# Mutating a minibinder against a polymerase beta nucleotidyltransferase domain

A phenylalanine, set on a helix near two tyrosines, is the most distinctive residue of this site. It belongs to the target, a polymerase beta nucleotidyltransferase domain-containing protein from Bacillota. The binder was a helical miniprotein of 71 residues. All structures and outcomes here are model predictions, untested by experiment.

Target sequence: MKRYRVTQEEYDGIIRRLAEVLAQDSNVIFGYLHGSFNEKDNFGDIDIAIFLKVGSEVNFLRYEVRLEESLRKLFPFPVDVRVLNRAPVSFRYSVLKNGRKLVDKDEGLRVEFEASTLSQYFDFYPFRRLYLKEVLDLEI

Starting binder: NEFEEALKEVIELFEKLREKIKKEIKEGKADPKVVEIFYLIANILKSIIKGPGKTIKALKILRRIIKKMLQ

In silico complex, binder last:
Amino acid sequence: MKRYRVTQEEYDGIIRRLAEVLAQDSNVIFGYLHGSFNEKDNFGDIDIAIFLKVGSEVNFLRYEVRLEESLRKLFPFPVDVRVLNRAPVSFRYSVLKNGRKLVDKDEGLRVEFEASTLSQYFDFYPFRRLYLKEVLDLEI
Amino acid sequence: NEFEEALKEVIELFEKLREKIKKEIKEGKADPKVVEIFYLIANILKSIIKGPGKTIKALKILRRIIKKMLQ
């Protein structure tokens, strides 16, 4: 497994360029950087989570692949793209917890998405924690 | 108006939750996951207060969560 490091200046430049690409994409309403790239001295890839325009009839998997391919041409690192619109609640929550905003074209829609994610996550919290502790003998 | 009334209600509930969580932290009873969610709620509320989008839907969702956390 290959790990990378960048200077602070390179990191800031990558962030700016990622934000520019996403800003110009008419289907992207808001998006986050998440995952290990937030640790510029020890990351495996650039992880991006995006929320797409509702009602666009875009195939999410095909969109992820095309955007990944486009972004991989701009950087010497692996790039993973994931669409948030129908992602599992646990993934959406992790992006809110650990992620960094890259672009926000509709603040109202973004805050509704974030509030909804917290609501769904909280509704499952006691049940999920109990299940993991009792069935898997894990601490959460 | 409806947005302002909803915002006032949510802010009042949020302050009650803040005091409850503050007490739980002081007493060593606080669930770390609940504290984490509380701070994420705070960030969303700041965005609603400071932002141009006046979303009653987000406020209703926050009201529901905060009421549950106060139980």

Each design was made from, and compared with, the best so far, called the template. Mutations were always in the binder, and every residue numbered 93 or higher is the target's.

## Glu36 to Asp

Glu36 to Asp was a probable impairment to binding. On the binder's second helix, Glu36 had hydrogen-bonded to target Tyr93 and formed a salt bridge with Lys97. Aspartate, one carbon shorter, kept the bridge but lost Tyr93, suggesting that reach mattered as well as charge. Binder Asp31 also lost its bridge to Arg129.

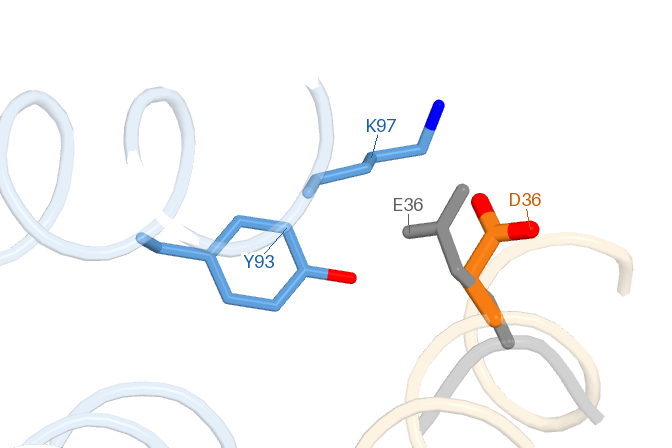
Glu36 to Asp near Tyr93 and Lys97, with the old side chain gray, the new one orange and target residues blue. In every panel, a dashed line is a polar contact in that particular model; the text counts only contacts that most of the models share.

## Ser47 to Glu

With Ser47 changed to Glu, predicted recognition of the target continued essentially unaltered. The serine, also on the second helix, had only grazed the target. Glutamate formed salt bridges with Lys101 and Arg110 but sat near Glu114, whose like charge may have cancelled the benefit.

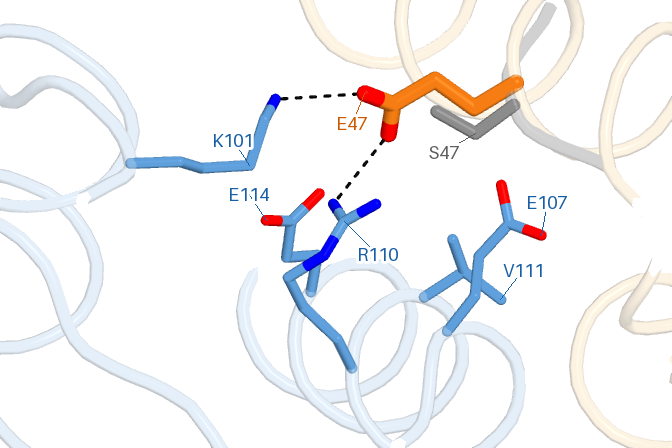
Ser47 to Glu among target Lys101, Arg110 and Glu114.

## Leu40 to Gln and Ala58 to Gly

Leu40 to Gln with Ala58 to Gly produced far looser predicted binding than the template. Leu40 had rested against target Tyr93 and Leu118, and Ala58, on the third helix, against Val111 and Glu112. The variant could not be placed reliably. Both mutations reduced nonpolar surface, and glycine can weaken a helix, so either might have contributed.

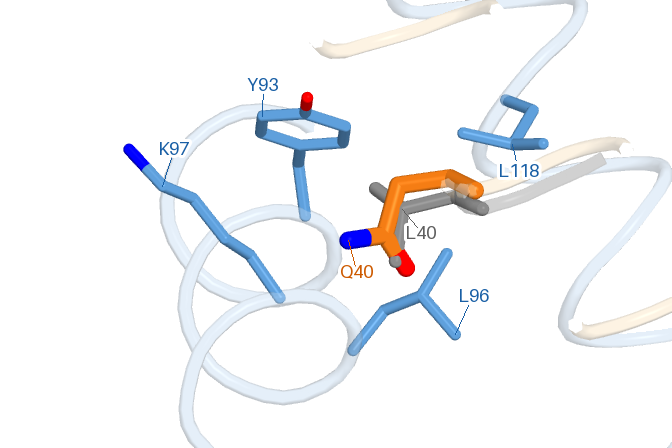
Leu40 to Gln near target Tyr93, Lys97 and Leu118.

## Ile37 to Leu and Leu40 to Arg

The predicted affinity of the variant combining Ile37 to Leu and Leu40 to Arg came out far behind. Ile37 had nestled among target Tyr93, Tyr121 and Phe122, one helical turn from Leu40. No dependable binding geometry emerged. Putting a charge into this hydrophobic patch seemed the likelier cause, though neither mutation was tried alone.

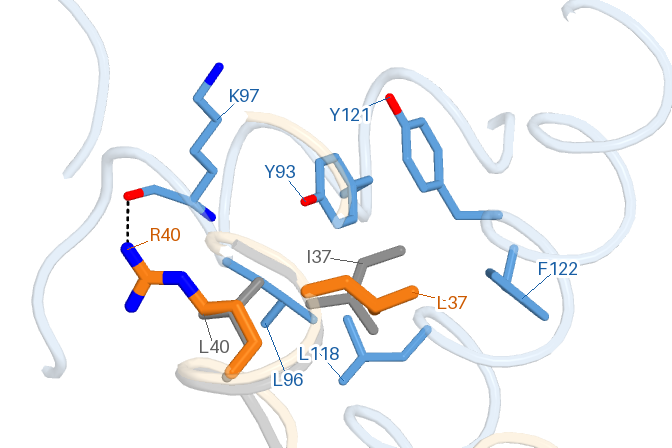
Ile37 to Leu and Leu40 to Arg near target Tyr93, Leu118, Tyr121 and Phe122.

## Leu40 to Tyr

With Leu40 to Tyr in place, the modelled target was engaged far worse than by the template. The binder's position became uncertain, leaving no new contacts to interpret. A rigid ring with a polar tip was probably a poor fit where leucine had met target Tyr93 and Leu118.

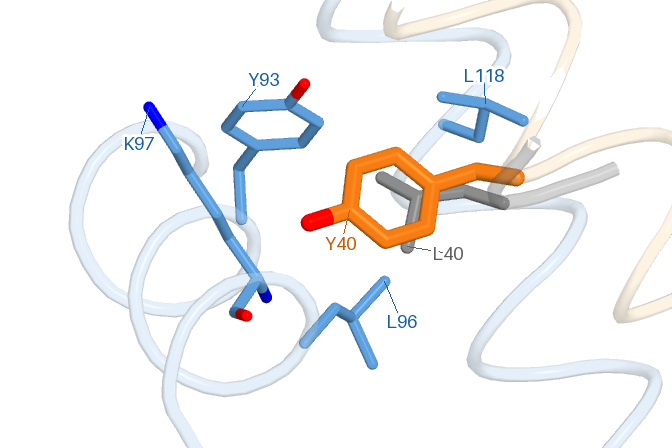
Leu40 to Tyr beside target Tyr93 and Leu118.

## Ala58 to Met

Judged against the template, Ala58 to Met conferred greatly diminished predicted binding, and no trustworthy complex resulted. Alanine's lone methyl group had already reached target Val111 and Glu112, so the helices probably lay too close for a long side chain.

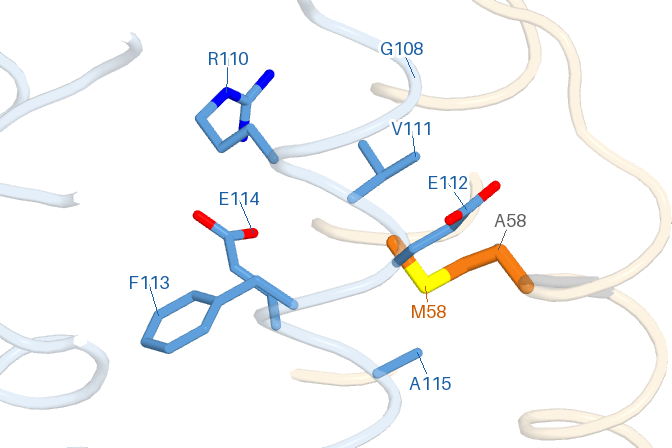
Ala58 to Met, laid onto the template's pose, near target Val111, Glu112 and Ala115.

## Ile44 to Val and Gly53 to Ser

Ile44 to Val with Gly53 to Ser was, by prediction, a large improvement. On the second helix, Ile44 had touched target Glu114, Ala115 and Leu118, while the smaller valine met only Glu114. In the following loop, Gly53 had merely brushed Glu107, but serine made side-chain and backbone hydrogen bonds to it, and binder Pro52 settled against it too.

Anchoring the loop was a plausible explanation, although valine might also have eased crowding, and the two effects were not separated. This design became the template.

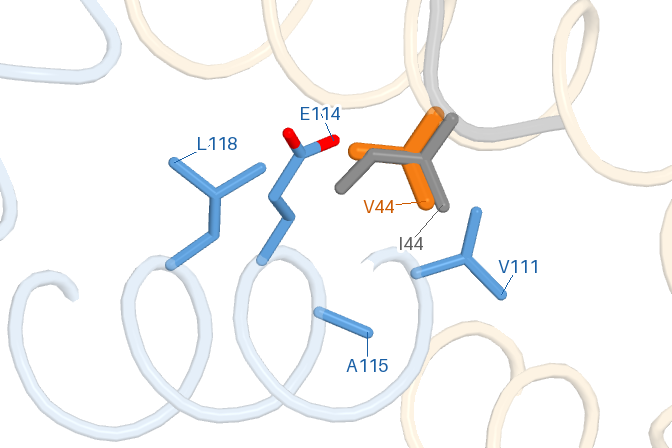
Ile44 to Val near target Glu114, Ala115 and Leu118.

## Leu40 to Phe and Arg64 to His

When Leu40 became Phe and Arg64 became His, predicted recognition deteriorated sharply. Leu40 had been touching target Tyr93, Lys97 and Leu118. Arg64, on the third helix, had hydrogen-bonded to Ser119 and paired with Asp123. The variant found no credible placement. Phenylalanine echoed the bulk of tyrosine, while histidine is shorter than arginine and mostly uncharged, so both were suspects.

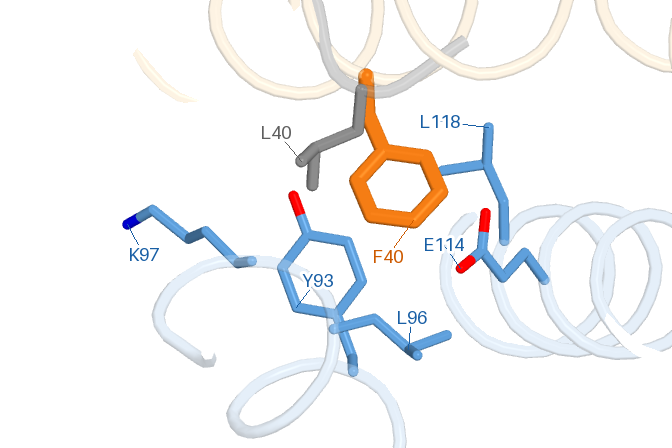
Leu40 to Phe near target Tyr93, Lys97 and Leu118.

## Glu36 to Lys and Ser53 to Asp

Glu36 to Lys with Ser53 to Asp produced much looser modelled binding. Glu36 had paired with target Lys97, and Ser53 had hydrogen-bonded to Glu107. The new arrangement could not be resolved, but each mutation put a like charge where a complementary partner had been, making repulsion a reasonable guess.

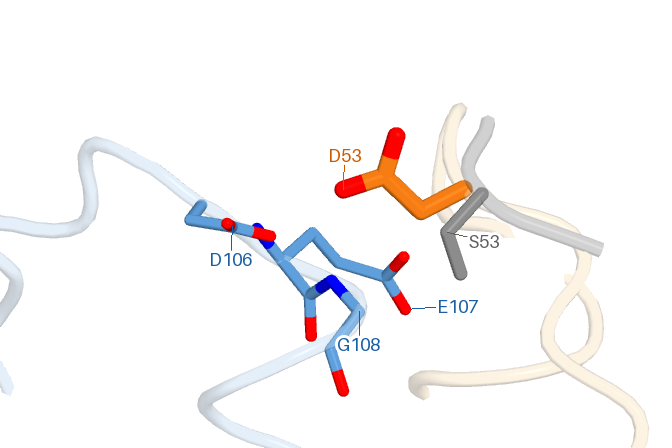
Ser53 to Asp, laid onto the template's pose, near target Asp106 and Glu107.

## Asp31 to Gly

The computed affinity of the Asp31 to Gly variant came out behind the template's. From the loop before the second helix, aspartate had hydrogen-bonded to target Tyr125 and formed a salt bridge with Arg129. Glycine, lacking a side chain, only skimmed Tyr131 and Glu134, and binder Lys33 lost Tyr121. This edge of the interface had apparently lost an anchor.

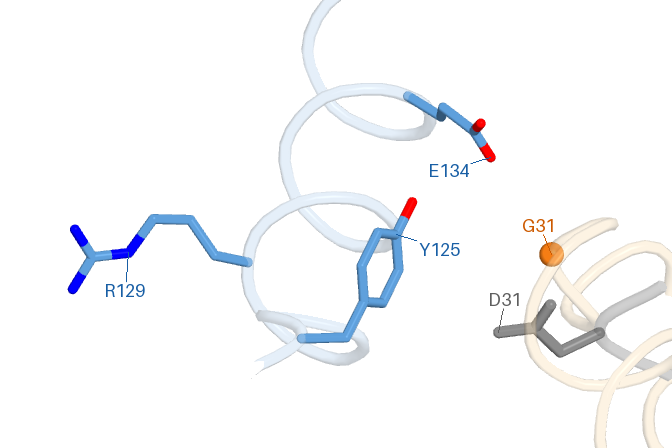
Asp31 to Gly near target Tyr125, Arg129 and Glu134.

## Leu40 to Gln

With Leu40 to Gln alone, the target was predicted to be engaged less well. Glutamine still touched Tyr93 and Leu118 but lost Lys97, the binder shifted, and its Ile61 left target Ser116. A polar amide probably suited this patch less than leucine did. The loss was milder than in the earlier pairing with Ala58 to Gly, hinting that glycine had added harm, though the templates differed.

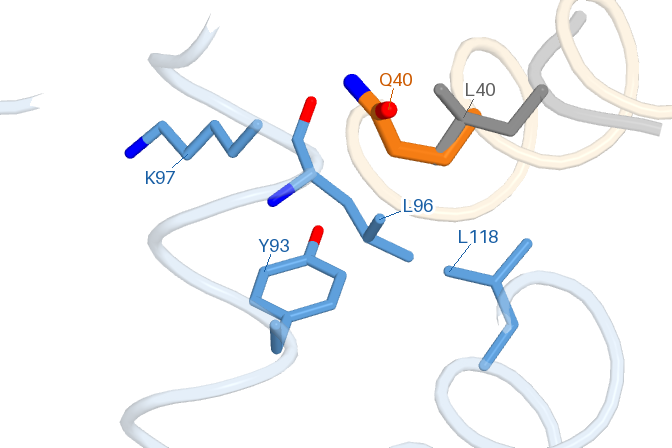
Leu40 to Gln amid target Tyr93, Leu96, Lys97 and Leu118.

## Leu62 to Ala

Leu62 to Ala conferred diminished predicted binding. From the third helix, leucine had reached target Ala115, whereas alanine made no lasting contact. Binder Ile61 also lost Ser116, and Arg64 lost Ser119 and Asp123. The larger side chain may have helped seat the whole helix.

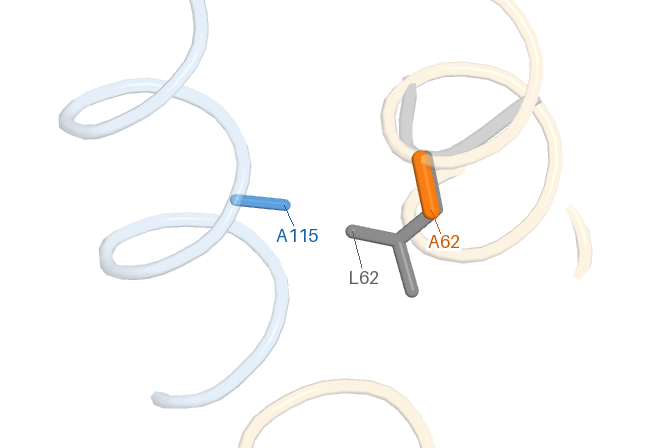
Leu62 to Ala opposite target Ala115.

## Ile37 to Pro and Lys57 to Met

Ile37 to Pro with Lys57 to Met was a probable, and severe, impairment to binding. Proline kept target Phe122 but lost Tyr93 and Tyr121, and binder Lys33 also left Tyr121. On the third helix, methionine lay against Glu112 as lysine had. Proline, which disrupts helical hydrogen bonding, was the stronger suspect, but removing a positive charge near Glu112 could also have mattered.

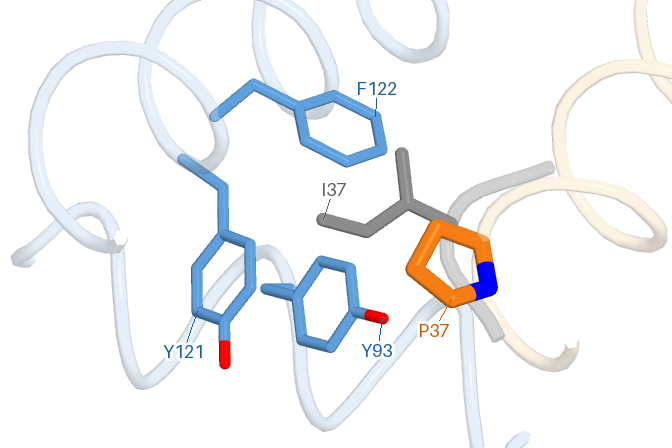
Ile37 to Pro near target Tyr93, Tyr121 and Phe122.

## Glu36 to Lys

When Glu36 to Lys was made alone, predicted recognition deteriorated. Lysine still lay against target Lys97, but the salt bridge and the hydrogen bond to Tyr93 were gone. Together with the aspartate result, this suggested a preference for a long, acidic side chain. The same mutation had fared much worse on this template alongside Ser53 to Asp, implying that the aspartate added its own penalty.

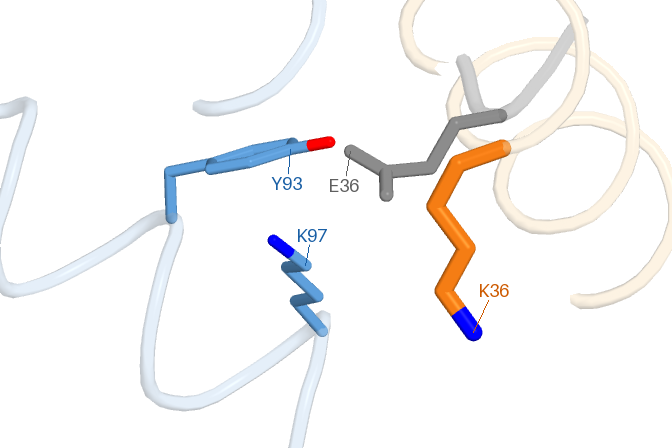
Glu36 to Lys facing target Tyr93 and Lys97.

## Ile65 to Leu

Ile65 to Leu produced tighter predicted binding than the template. Both side chains, on the third helix, touched target Leu118, Ser119 and Phe122, so the contacts did not explain the gain. Leucine branches farther from the backbone and favors helices more, which may have improved the fit. This design became the template.

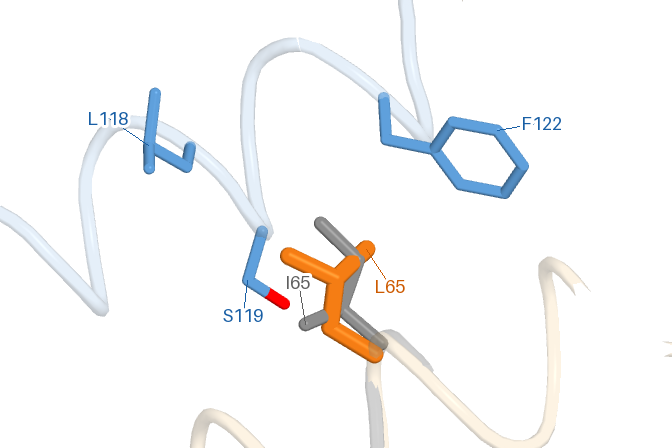
Ile65 to Leu against target Leu118, Ser119 and Phe122.

## Ile37 to Phe

The predicted affinity of the Ile37 to Phe variant came out about even. The ring kept isoleucine's partners, target Tyr93, Tyr121 and Phe122, and added Leu118 and Phe127, while binder Lys68 gained Phe122. However, binder Glu36 lost Tyr93 and Lys33 lost Tyr121. The ring seemed to gain contacts at its neighbors' expense, and the template stood.

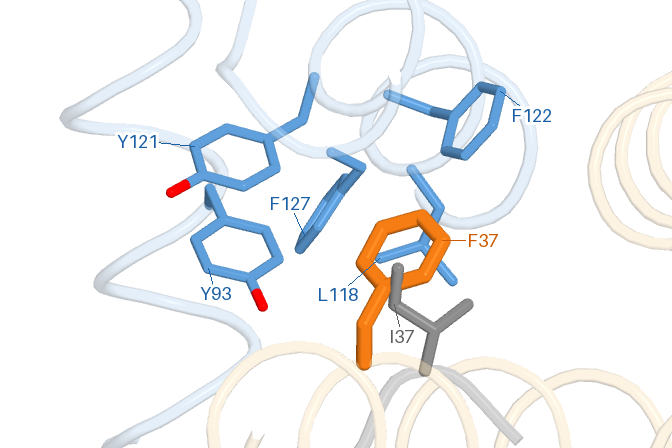
Ile37 to Phe among target Tyr93, Leu118, Tyr121, Phe122 and Phe127.

## Lys33 to Ile and Leu65 to Ile

With Lys33 to Ile and Leu65 to Ile in place, the modelled target was engaged about as well as by the template. Early in the second helix, Ile33 removed a like charge near target Lys97 and kept Tyr125, but lost Tyr121. Ile65 touched the same residues as leucine. Since that reversion undid an earlier gain, Ile33 may have compensated, but it was never tried alone. The template was kept.

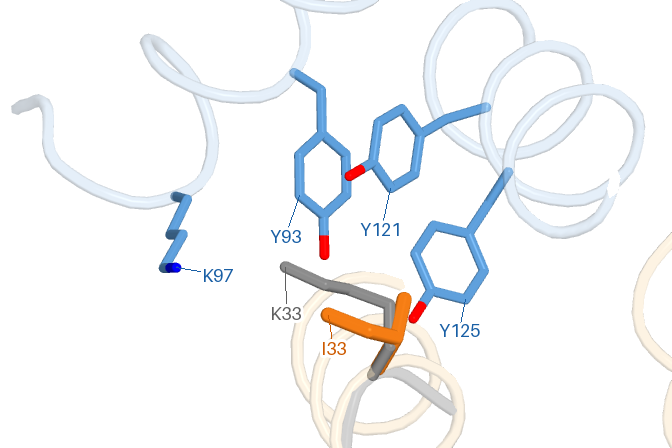
Lys33 to Ile near target Lys97, Tyr121 and Tyr125.

## Gly51 to Asp

Judged against the template, Gly51 to Asp conferred diminished predicted binding. The loop glycine had scarcely met target Glu107, whereas aspartate pressed a negative charge against it. Binder Pro52 lost its contact with Glu107 and Ser53 its hydrogen bonds, suggesting that repulsion had unseated the loop.

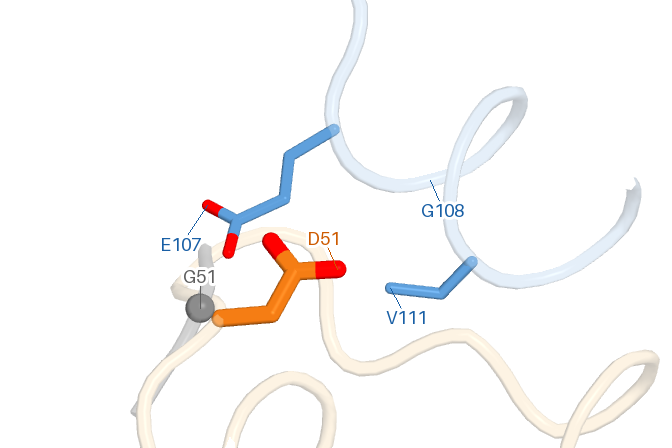
Gly51 to Asp near target Glu107, Gly108 and Val111.

## The final design

The best design carried Ile44 to Val, Gly53 to Ser and Ile65 to Leu. Its interface was modelled with confidence, and its predicted binding was far better than the starting binder's.

Final binder: NEFEEALKEVIELFEKLREKIKKEIKEGKADPKVVEIFYLIANVLKSIIKGPSKTIKALKILRRLIKKMLQ

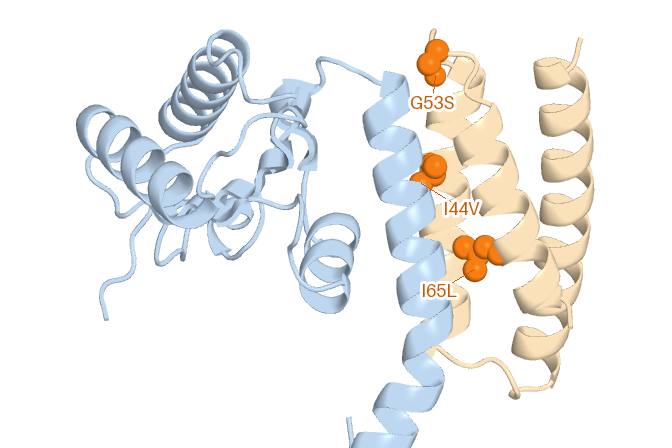
The final complex, with the target pale blue, the binder pale orange and side chains that differ from the start as orange spheres.

## What this target wants from a binder

The predictions favored a hydrophobic center of well-matched size. Binder Ile37, Leu40 and Leu65 covered the patch formed by target Tyr93, Leu118, Tyr121 and Phe122, while Leu62 reached Ala115. Position 37 tolerated phenylalanine, but every design replacing Leu40 fell behind. Position 58 appeared to need a small side chain such as alanine against Val111 and Glu112.

At the rim, they favored complementary polar groups: binder Asp31 toward target Tyr125, Glu36 toward Tyr93 and Lys97, and Ser53 toward Glu107, the last introduced together with Val44. They argued against acidic loop residues near Glu107, lysine at position 36, polar or aromatic residues at 40, bulk at 58, alanine at 62 and probably proline at 37. Extra contacts alone, as with Glu47 and Phe37, did not raise predicted affinity.